# Antibody design against L-dopachrome isomerase from Hexamitinae

Target sequence: MPCAIIHSNVNIDQAKSDQLTSEISRVIAKCADKPEAYVMVGYQHVVSLAFGGSNQPAAFVELSSIGALDPDKNKTMSQQISQKFAELLSIDGSRVYVTFTEVKPSNWGFNGTTF

Starting Fv, with the heavy (HC) and light (LC) chains each numbered sequentially: VH: EVQLQESGPSLVKPSQTLSLTCSVTGDSVTSDFWSWIRKFPGNKLEYMGYIFEAGSTEYHPSLKSRISITRDTSKNQYYLQLNSVTTEDTATYYCASFTSGVWGAGTTVTVSS VL: DIVLTQSPATLSVTPGDSVSLSCRASQSVSESLHWYQQKSHESPRLLIKYADDLMSGIPSRFSGSGSGTDFTLSINSVETEDFGMYFCQQAKGYILTFGGGTKLEIK

In silico complex, binder last:
Amino acid sequence: MPCAIIHSNVNIDQAKSDQLTSEISRVIAKCADKPEAYVMVGYQHVVSLAFGGSNQPAAFVELSSIGALDPDKNKTMSQQISQKFAELLSIDGSRVYVTFTEVKPSNWGFNGTTF
Amino acid sequence: EVQLQESGPSLVKPSQTLSLTCSVTGDSVTSDFWSWIRKFPGNKLEYMGYIFEAGSTEYHPSLKSRISITRDTSKNQYYLQLNSVTTEDTATYYCASFTSGVWGAGTTVTVSS
Amino acid sequence: DIVLTQSPATLSVTPGDSVSLSCRASQSVSESLHWYQQKSHESPRLLIKYADDLMSGIPSRFSGSGSGTDFTLSINSVETEDFGMYFCQQAKGYILTFGGGTKLEIK
Repeated sequence: MPCAIIHSNVNIDQAKSDQLTSEISRVIAKCADKPEAYVMVGYQHVVSLAFGGSNQPAAFVELSSIGALDPDKNKTMSQQISQKFAELLSIDGSRVYVTFTEVKPSNWGFNGTTF
Repeated sequence: EVQLQESGPSLVKPSQTLSLTCSVTGDSVTSDFWSWIRKFPGNKLEYMGYIFEAGSTEYHPSLKSRISITRDTSKNQYYLQLNSVTTEDTATYYCASFTSGVWGAGTTVTVSS
Repeated sequence: DIVLTQSPATLSVTPGDSVSLSCRASQSVSESLHWYQQKSHESPRLLIKYADDLMSGIPSRFSGSGSGTDFTLSINSVETEDFGMYFCQQAKGYILTFGGGTKLEIK
């Protein structure tokens, strides 16, 4: 049950956003080893995003999951997610943060109940 | 190493409830998705459903009205109940780990009067 | 439900032949397609995850390819222990489904 919300100062149109969220959804589903039907990915444009004192292109990804987070998986997801930002949005990986937060199943609502 | 073993009756009469147990060793029943899968005569496989880490379930729509998957965390077991069986429910039943892809040996259940 | 169609239904070969087994999905499953082998009187054995990721302990003569709707399992130089049933399985949807299987048998 992964969910990733992307925050970036790069303003992109609907088509590019759909492509990016779709490709990141596939990366997350494979790395977390969960059916993609349970993966949520969103893109939120942030008018200003300073990193290292600069407003050059940057991104911050908040990734929450029920399990499937460990040092090796997190490293792989960070690498592949950063690669998608470089390929699709021309954002250097040195300007991409990804955080990984474990969530208890009982703290994750779905379809009127919890996991 | 995760290991799974099915247990239960090999013969069930039509209209009765089929009840199976999966005993899990080498992993916790609360740390993965745990599945029930069956293989019909003729080698057709059907994914029946699974139980999530917190105990909620997802069932195949064709079985939803008569299937129940439950667990006992203290015994590290999970269970299949299939109500109102017919001869079409004759199959080999497997329990399986979702993430490791490891299956039990399977148990053949015949539904016959 | 995502329907997986495997072809051929039966493939008869001599040990040493190289073969390809097909799995076609009714809609895109991206890379979320797995391959299982099942020999007589055994439980299914996971060979390949995510179209092309060979599982530990599986011989390198097995390989997988494909994305979206068309997937292939290849066996380079079939050995006598390779005969049996092969199933594809998709893991993209809420409801996981299997293909109908391909029987690999000795000619």

All structures and binding outcomes here were predicted by computation, and none was measured.

## Around target Y38 and D33

In round 1, modelling HC Y50→W's smaller, charged counterpart, HC Y50→K + LC D52→Y, suggested poorer binding than the starting design. The HC tyrosine had only grazed target P35 and Y38, whereas the lysine hydrogen-bonded to Y38. LC position 52 made no lasting contact in either form. Elsewhere, HC F52 left target M1 and LC K92 lost its backbone hydrogen bond to target E36, which may have outweighed the gains.

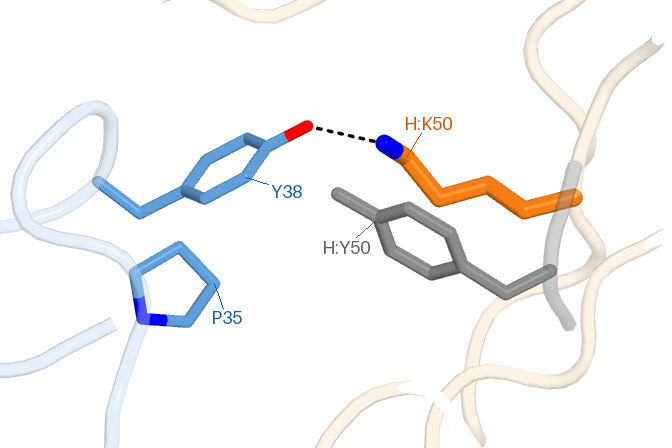
HC Y50→K beside target P35 and Y38, with the old side chain gray, the new one orange and the target's residues blue. Each close-up shows one of several predicted models, with close polar atoms joined by dashes; some don't hold up in repeat predictions, and the text doesn't count them.

After LC K49→Y + LC G93→Y in round 2, the binder was predicted to bind more loosely. The framework lysine's salt bridge with target D33 became a hydrogen bond, and neighbouring LC Y50 lost its own bond to D33. LC Y93 merely brushed target A37, and the backbone bond from LC K92 to target E36 disappeared. Removing a positive charge beside the aspartate was one plausible cost.

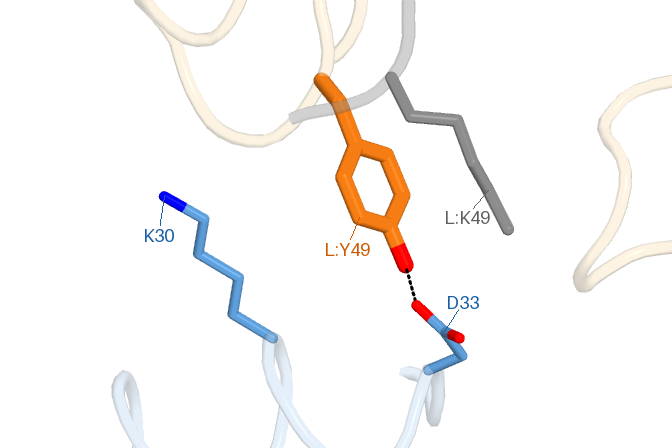
LC K49→Y near target K30 and D33.

Versus the running best, round 3's HC F33→R + HC S56→P variant was predicted to be a far weaker binder. HC F33 had rested against target M1, and HC S56 against target F115. The variant could not be placed reliably, so its contacts offered no explanation. Arginine may have suited the nonpolar patch poorly, or proline may have distorted CDR-H2.

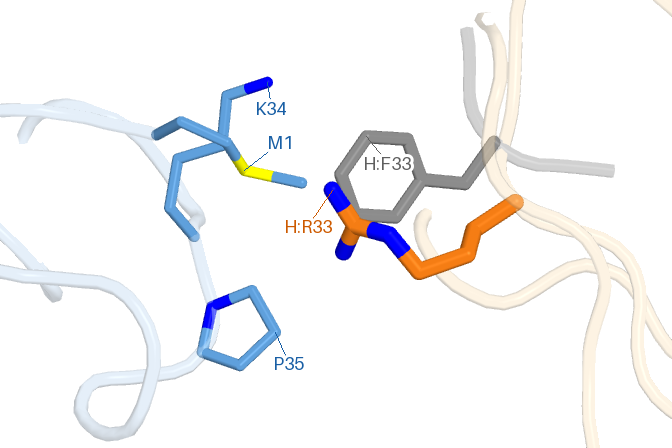
HC F33→R with target M1, K34 and P35.

## CDR-L1 and the rim of the site

Under LC S30→N in round 4, predicted affinity moved upward. Serine had simply leaned on target R26. Asparagine kept that contact and hydrogen-bonded to both R26 and target E36. Its amide can both accept and donate hydrogen bonds, which probably suited a spot between opposite charges. This variant became the running best.

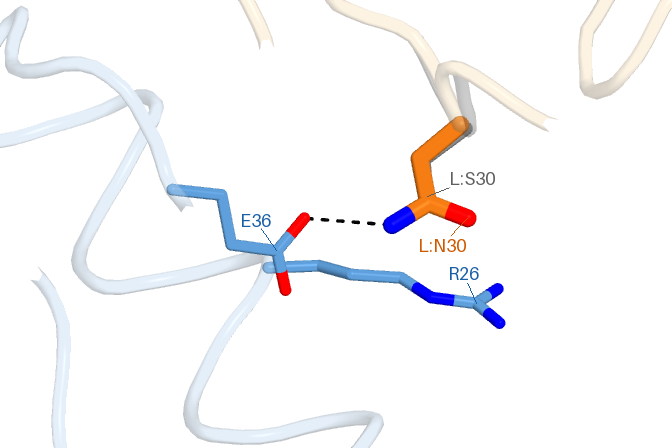
LC S30→N with target R26 and E36.

In round 5, the computed affinity of HC Y50→W + LC N30→Y came out far behind the running best. The tryptophan lay against target P35 and Y38 and hydrogen-bonded to Y38, which the old tyrosine had only skimmed. LC Y30, however, gave up target R26 and E36 for a faint touch on S22. LC K49 and Y50 also lost their polar bonds to target D33, suggesting that the added bulk had shifted the binder.

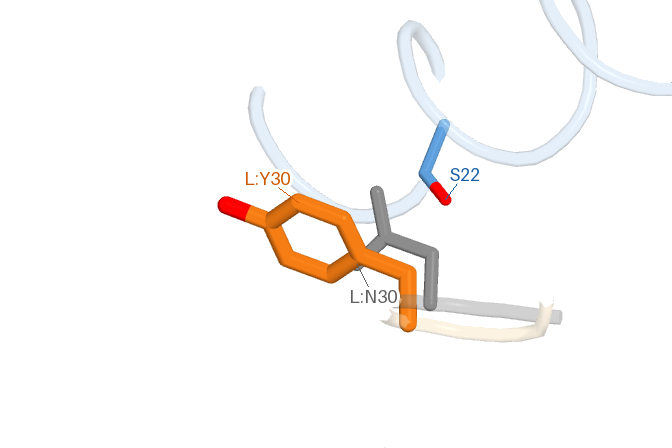
LC N30→Y near target S22, with the old binder laid onto the new pose.

Modelling LC N30→K + LC Y94→W in round 6 suggested much poorer binding. Besides replacing the asparagine that linked target R26 and E36, this pair removed a CDR-L3 tyrosine that hydrogen-bonded to the backbone of target A37 and nestled against A37, Y38 and F110. No dependable binding geometry emerged. Repulsion between the lysine and R26, or crowding by the tryptophan, remained conjecture.

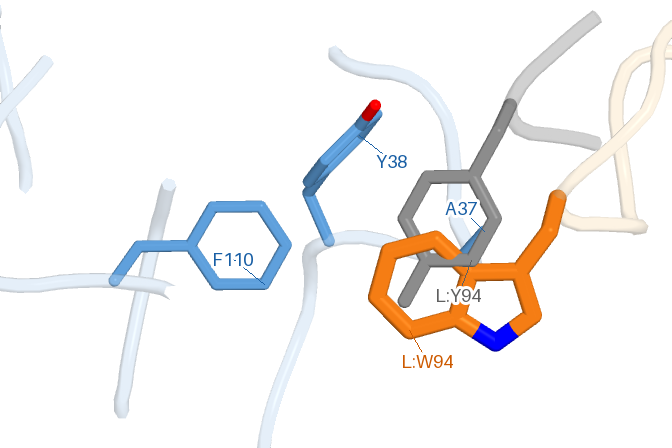
LC Y94→W with target A37, Y38 and F110.

After HC T99→N + LC D53→T in round 7, the binder was expected to bind far more loosely. HC T99 had sat against target D33, which the asparagine hardly reached. The neutral LC threonine could not replace the aspartate's salt bridge with target K30, and LC K92 lost its backbone bond to target E36. The missing charge pair was a likely contributor, though it was not tested alone.

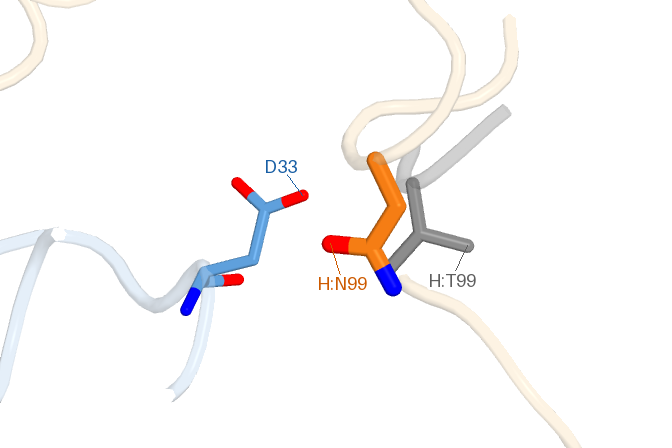
HC T99→N beside target D33.

## The nonpolar patch and its neighbours

Versus the running best, round 8's HC S56→T + LC Y94→N variant was predicted to be about as good a binder. Threonine settled against target F115, where serine had made only glancing contact. LC N94 still met target Y38 but let go of A37 and F110. Either the tyrosine mattered less than its contacts implied, or the threonine compensated. Neither mutation was kept.

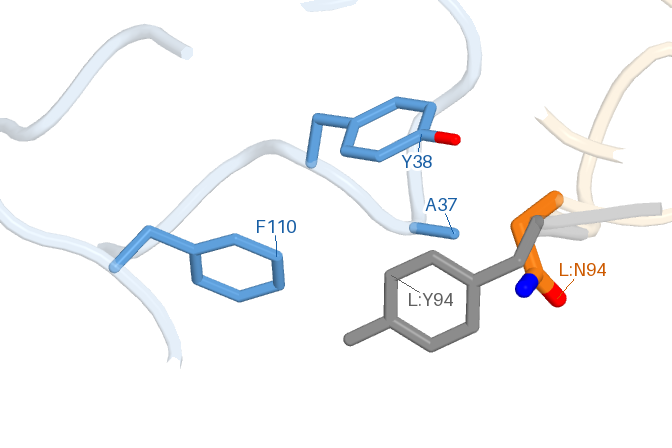
LC Y94→N with target A37, Y38 and F110.

Under HC F52→W + LC A91→T in round 9, modelled affinity rose. The tryptophan kept the phenylalanine's contacts with target M1 and F115 and exchanged Y38 for I66, while HC Y50 closed in on Y38. LC position 91 stayed at the fringe of target P35 and E36. Better filling of the nonpolar patch was a reasonable explanation, but neither mutation was isolated. Both entered the running best.

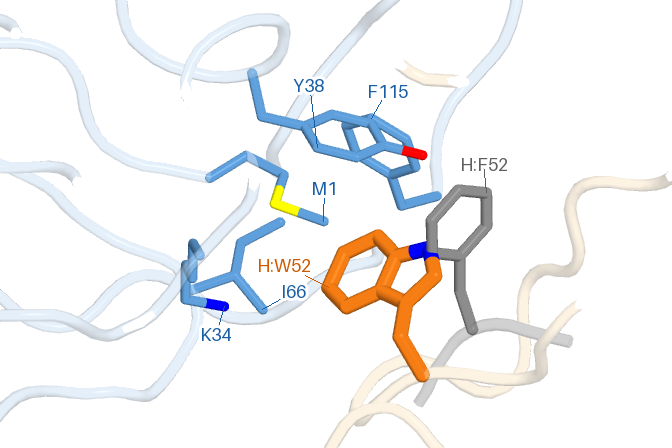
HC F52→W among target M1, K34, Y38, I66 and F115.

In round 10, the predicted affinity of HC T99→N + LC N30→S came out behind the running best. HC N99 remained against target D33. LC S30 matched what asparagine did in this model, touching target R26 and hydrogen-bonding to E36. The contacts did not explain the decline, although it agreed with round 4's preference for asparagine over serine.

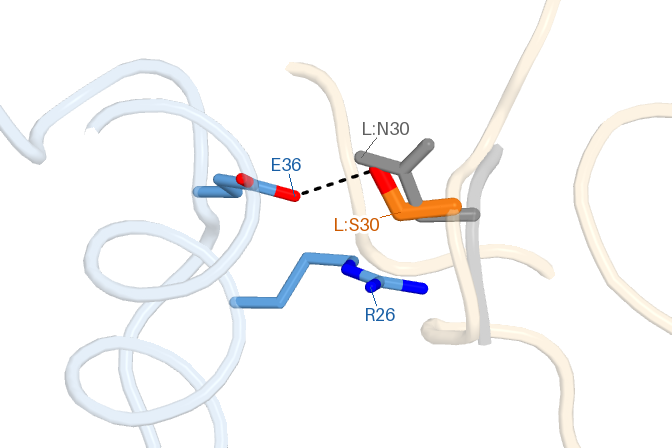
LC N30→S with target R26 and E36.

Modelling HC F33→W + HC W52→M in round 11 suggested better binding. HC W33 covered the same target residues as the phenylalanine, M1, K34, P35 and Y38, with a broader ring. HC M52 kept target M1 and F115 but released I66. HC S56 gained contact with target F115, and LC Y94 with F110. The flexible methionine may have accommodated the larger ring nearby. The pair was carried forward as the running best.

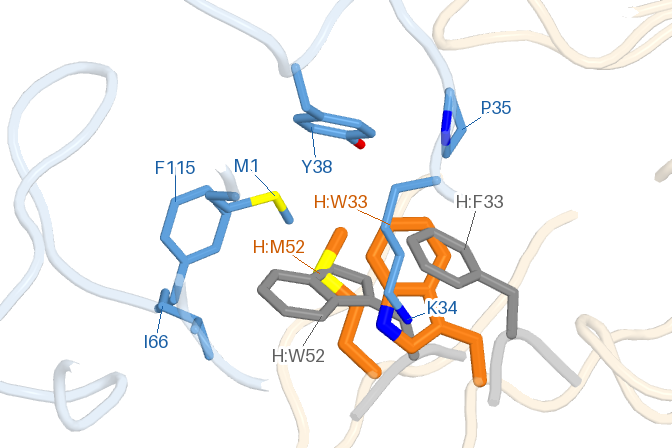
HC F33→W + HC W52→M with target M1, K34, P35, Y38, I66 and F115.

## Polar contacts and CDR-L3

After LC N30→D + LC D53→P in round 12, the binder was predicted to bind more loosely. LC D30 formed a salt bridge with target R26, but placed a negative charge near E36, where asparagine had made a hydrogen bond. The proline abandoned the salt bridge with target K30, although LC E31 took up that lysine. Charge repulsion and the proline's stiffening of CDR-L2 were both possible costs.

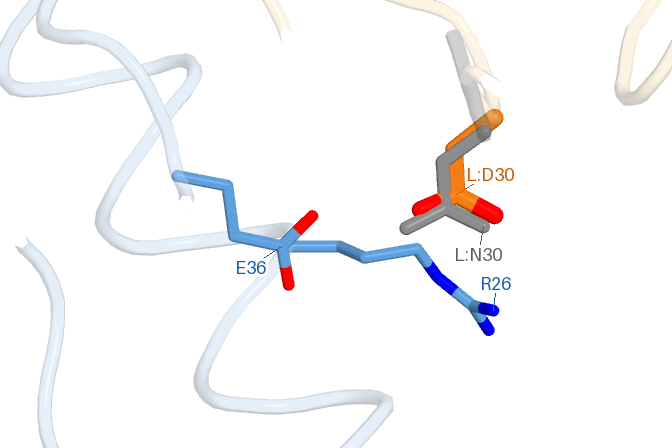
LC N30→D between target R26 and E36.

Versus the running best, round 13's HC Y50→R + LC N30→F variant was computed to be the weaker binder. The arginine lost the tyrosine's hydrogen bond to target Y38 and scarcely touched it, while HC E58 bonded to Y38 instead. LC F30 lay against target R26 and E36 but had no polar group for the bond to E36. Nonpolar contact was perhaps a poor substitute there.

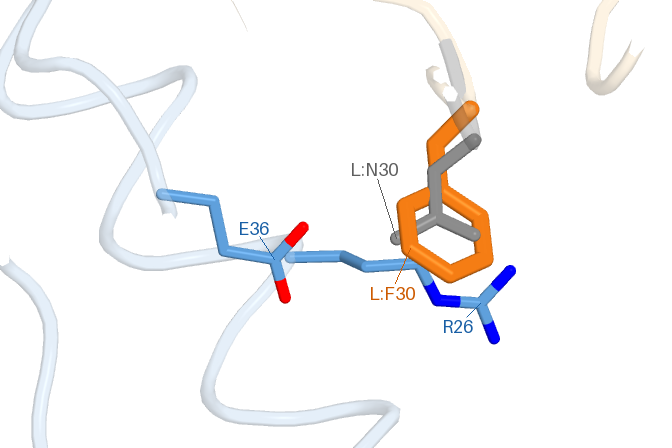
LC N30→F against target R26 and E36.

Under LC T91→S + LC G93→S in round 14, predicted affinity hardly moved. Before and after, LC position 91 only brushed target P35 and E36, and position 93 only brushed P35 and A37. Small side chains seemed interchangeable at these marginal contacts, and the running best stood.

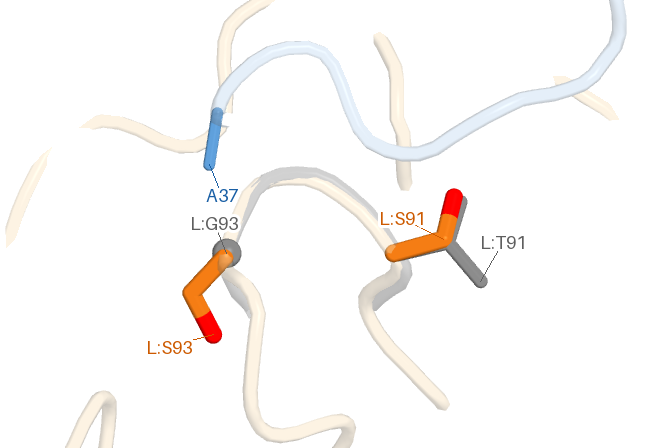
LC T91→S + LC G93→S near target A37.

In round 15, the expected affinity of HC Y50→F + LC L96→K came out behind the running best. Without the hydroxyl, HC F50 could not hydrogen-bond to target Y38, and HC E58 again took over. LC L96 had lightly touched target P35, whereas the lysine found no stable partner. LC Y94 also lost its bond to the target A37 backbone. The lost bonds or the unpaired charge could have been responsible.

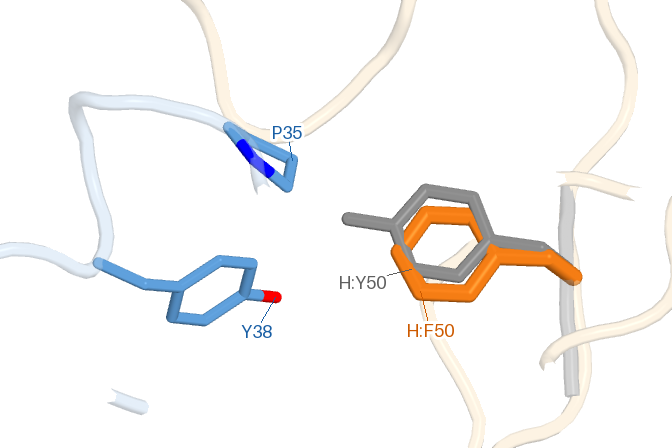
HC Y50→F beside target P35 and Y38.

## What the target wants

The best design came from round 11 and was predicted to bind far better than the start, with a confidently modelled interface. It carried HC F33→W + HC F52→M + LC S30→N + LC A91→T.

Final sequences: VH: EVQLQESGPSLVKPSQTLSLTCSVTGDSVTSDWWSWIRKFPGNKLEYMGYIMEAGSTEYHPSLKSRISITRDTSKNQYYLQLNSVTTEDTATYYCASFTSGVWGAGTTVTVSS VL: DIVLTQSPATLSVTPGDSVSLSCRASQSVNESLHWYQQKSHESPRLLIKYADDLMSGIPSRFSGSGSGTDFTLSINSVETEDFGMYFCQQTKGYILTFGGGTKLEIK

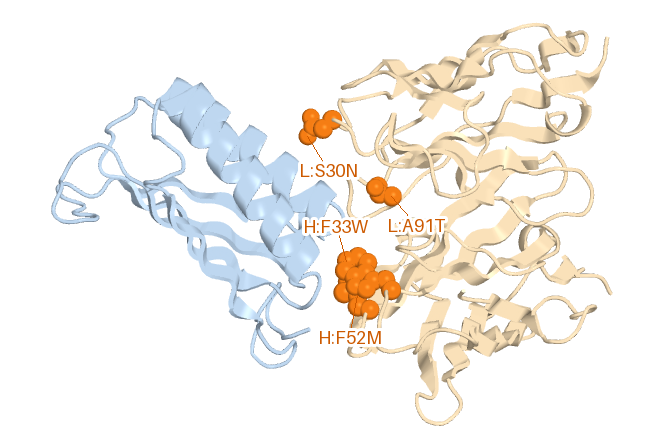
The whole final complex, with the target pale blue, the binder pale orange and side chains that differ from the start as orange spheres.

The predictions favored nonpolar cover over target M1, P35, Y38 and F115, supplied by a large aromatic at HC 33, methionine at HC 52 and phenylalanine at HC 98. They also favored tyrosine at HC 50, although its bond to target Y38 could not be the whole reason, since variants with lysine or tryptophan bonded there and still fell behind.

Around that patch, the favored designs paired opposite charges: HC E53 with target K34, LC K49 with target D33, and LC D53 with target K30. LC Y50 also hydrogen-bonded to D33, and the LC K92 backbone bonded to target E36 and A37. Between target R26 and E36, the predictions preferred a compact, neutral amide at LC 30, the only mutation tested alone. Small residues were tolerated at LC 91 and 93.

Although these changes were only tried in pairs, the predictions argued against charged or bulky residues at LC 30, positive charges at HC 33, HC 50 or LC 96, proline at HC 56 or LC 53, asparagine at HC 99, and removal of the salt bridges to target K30 and D33.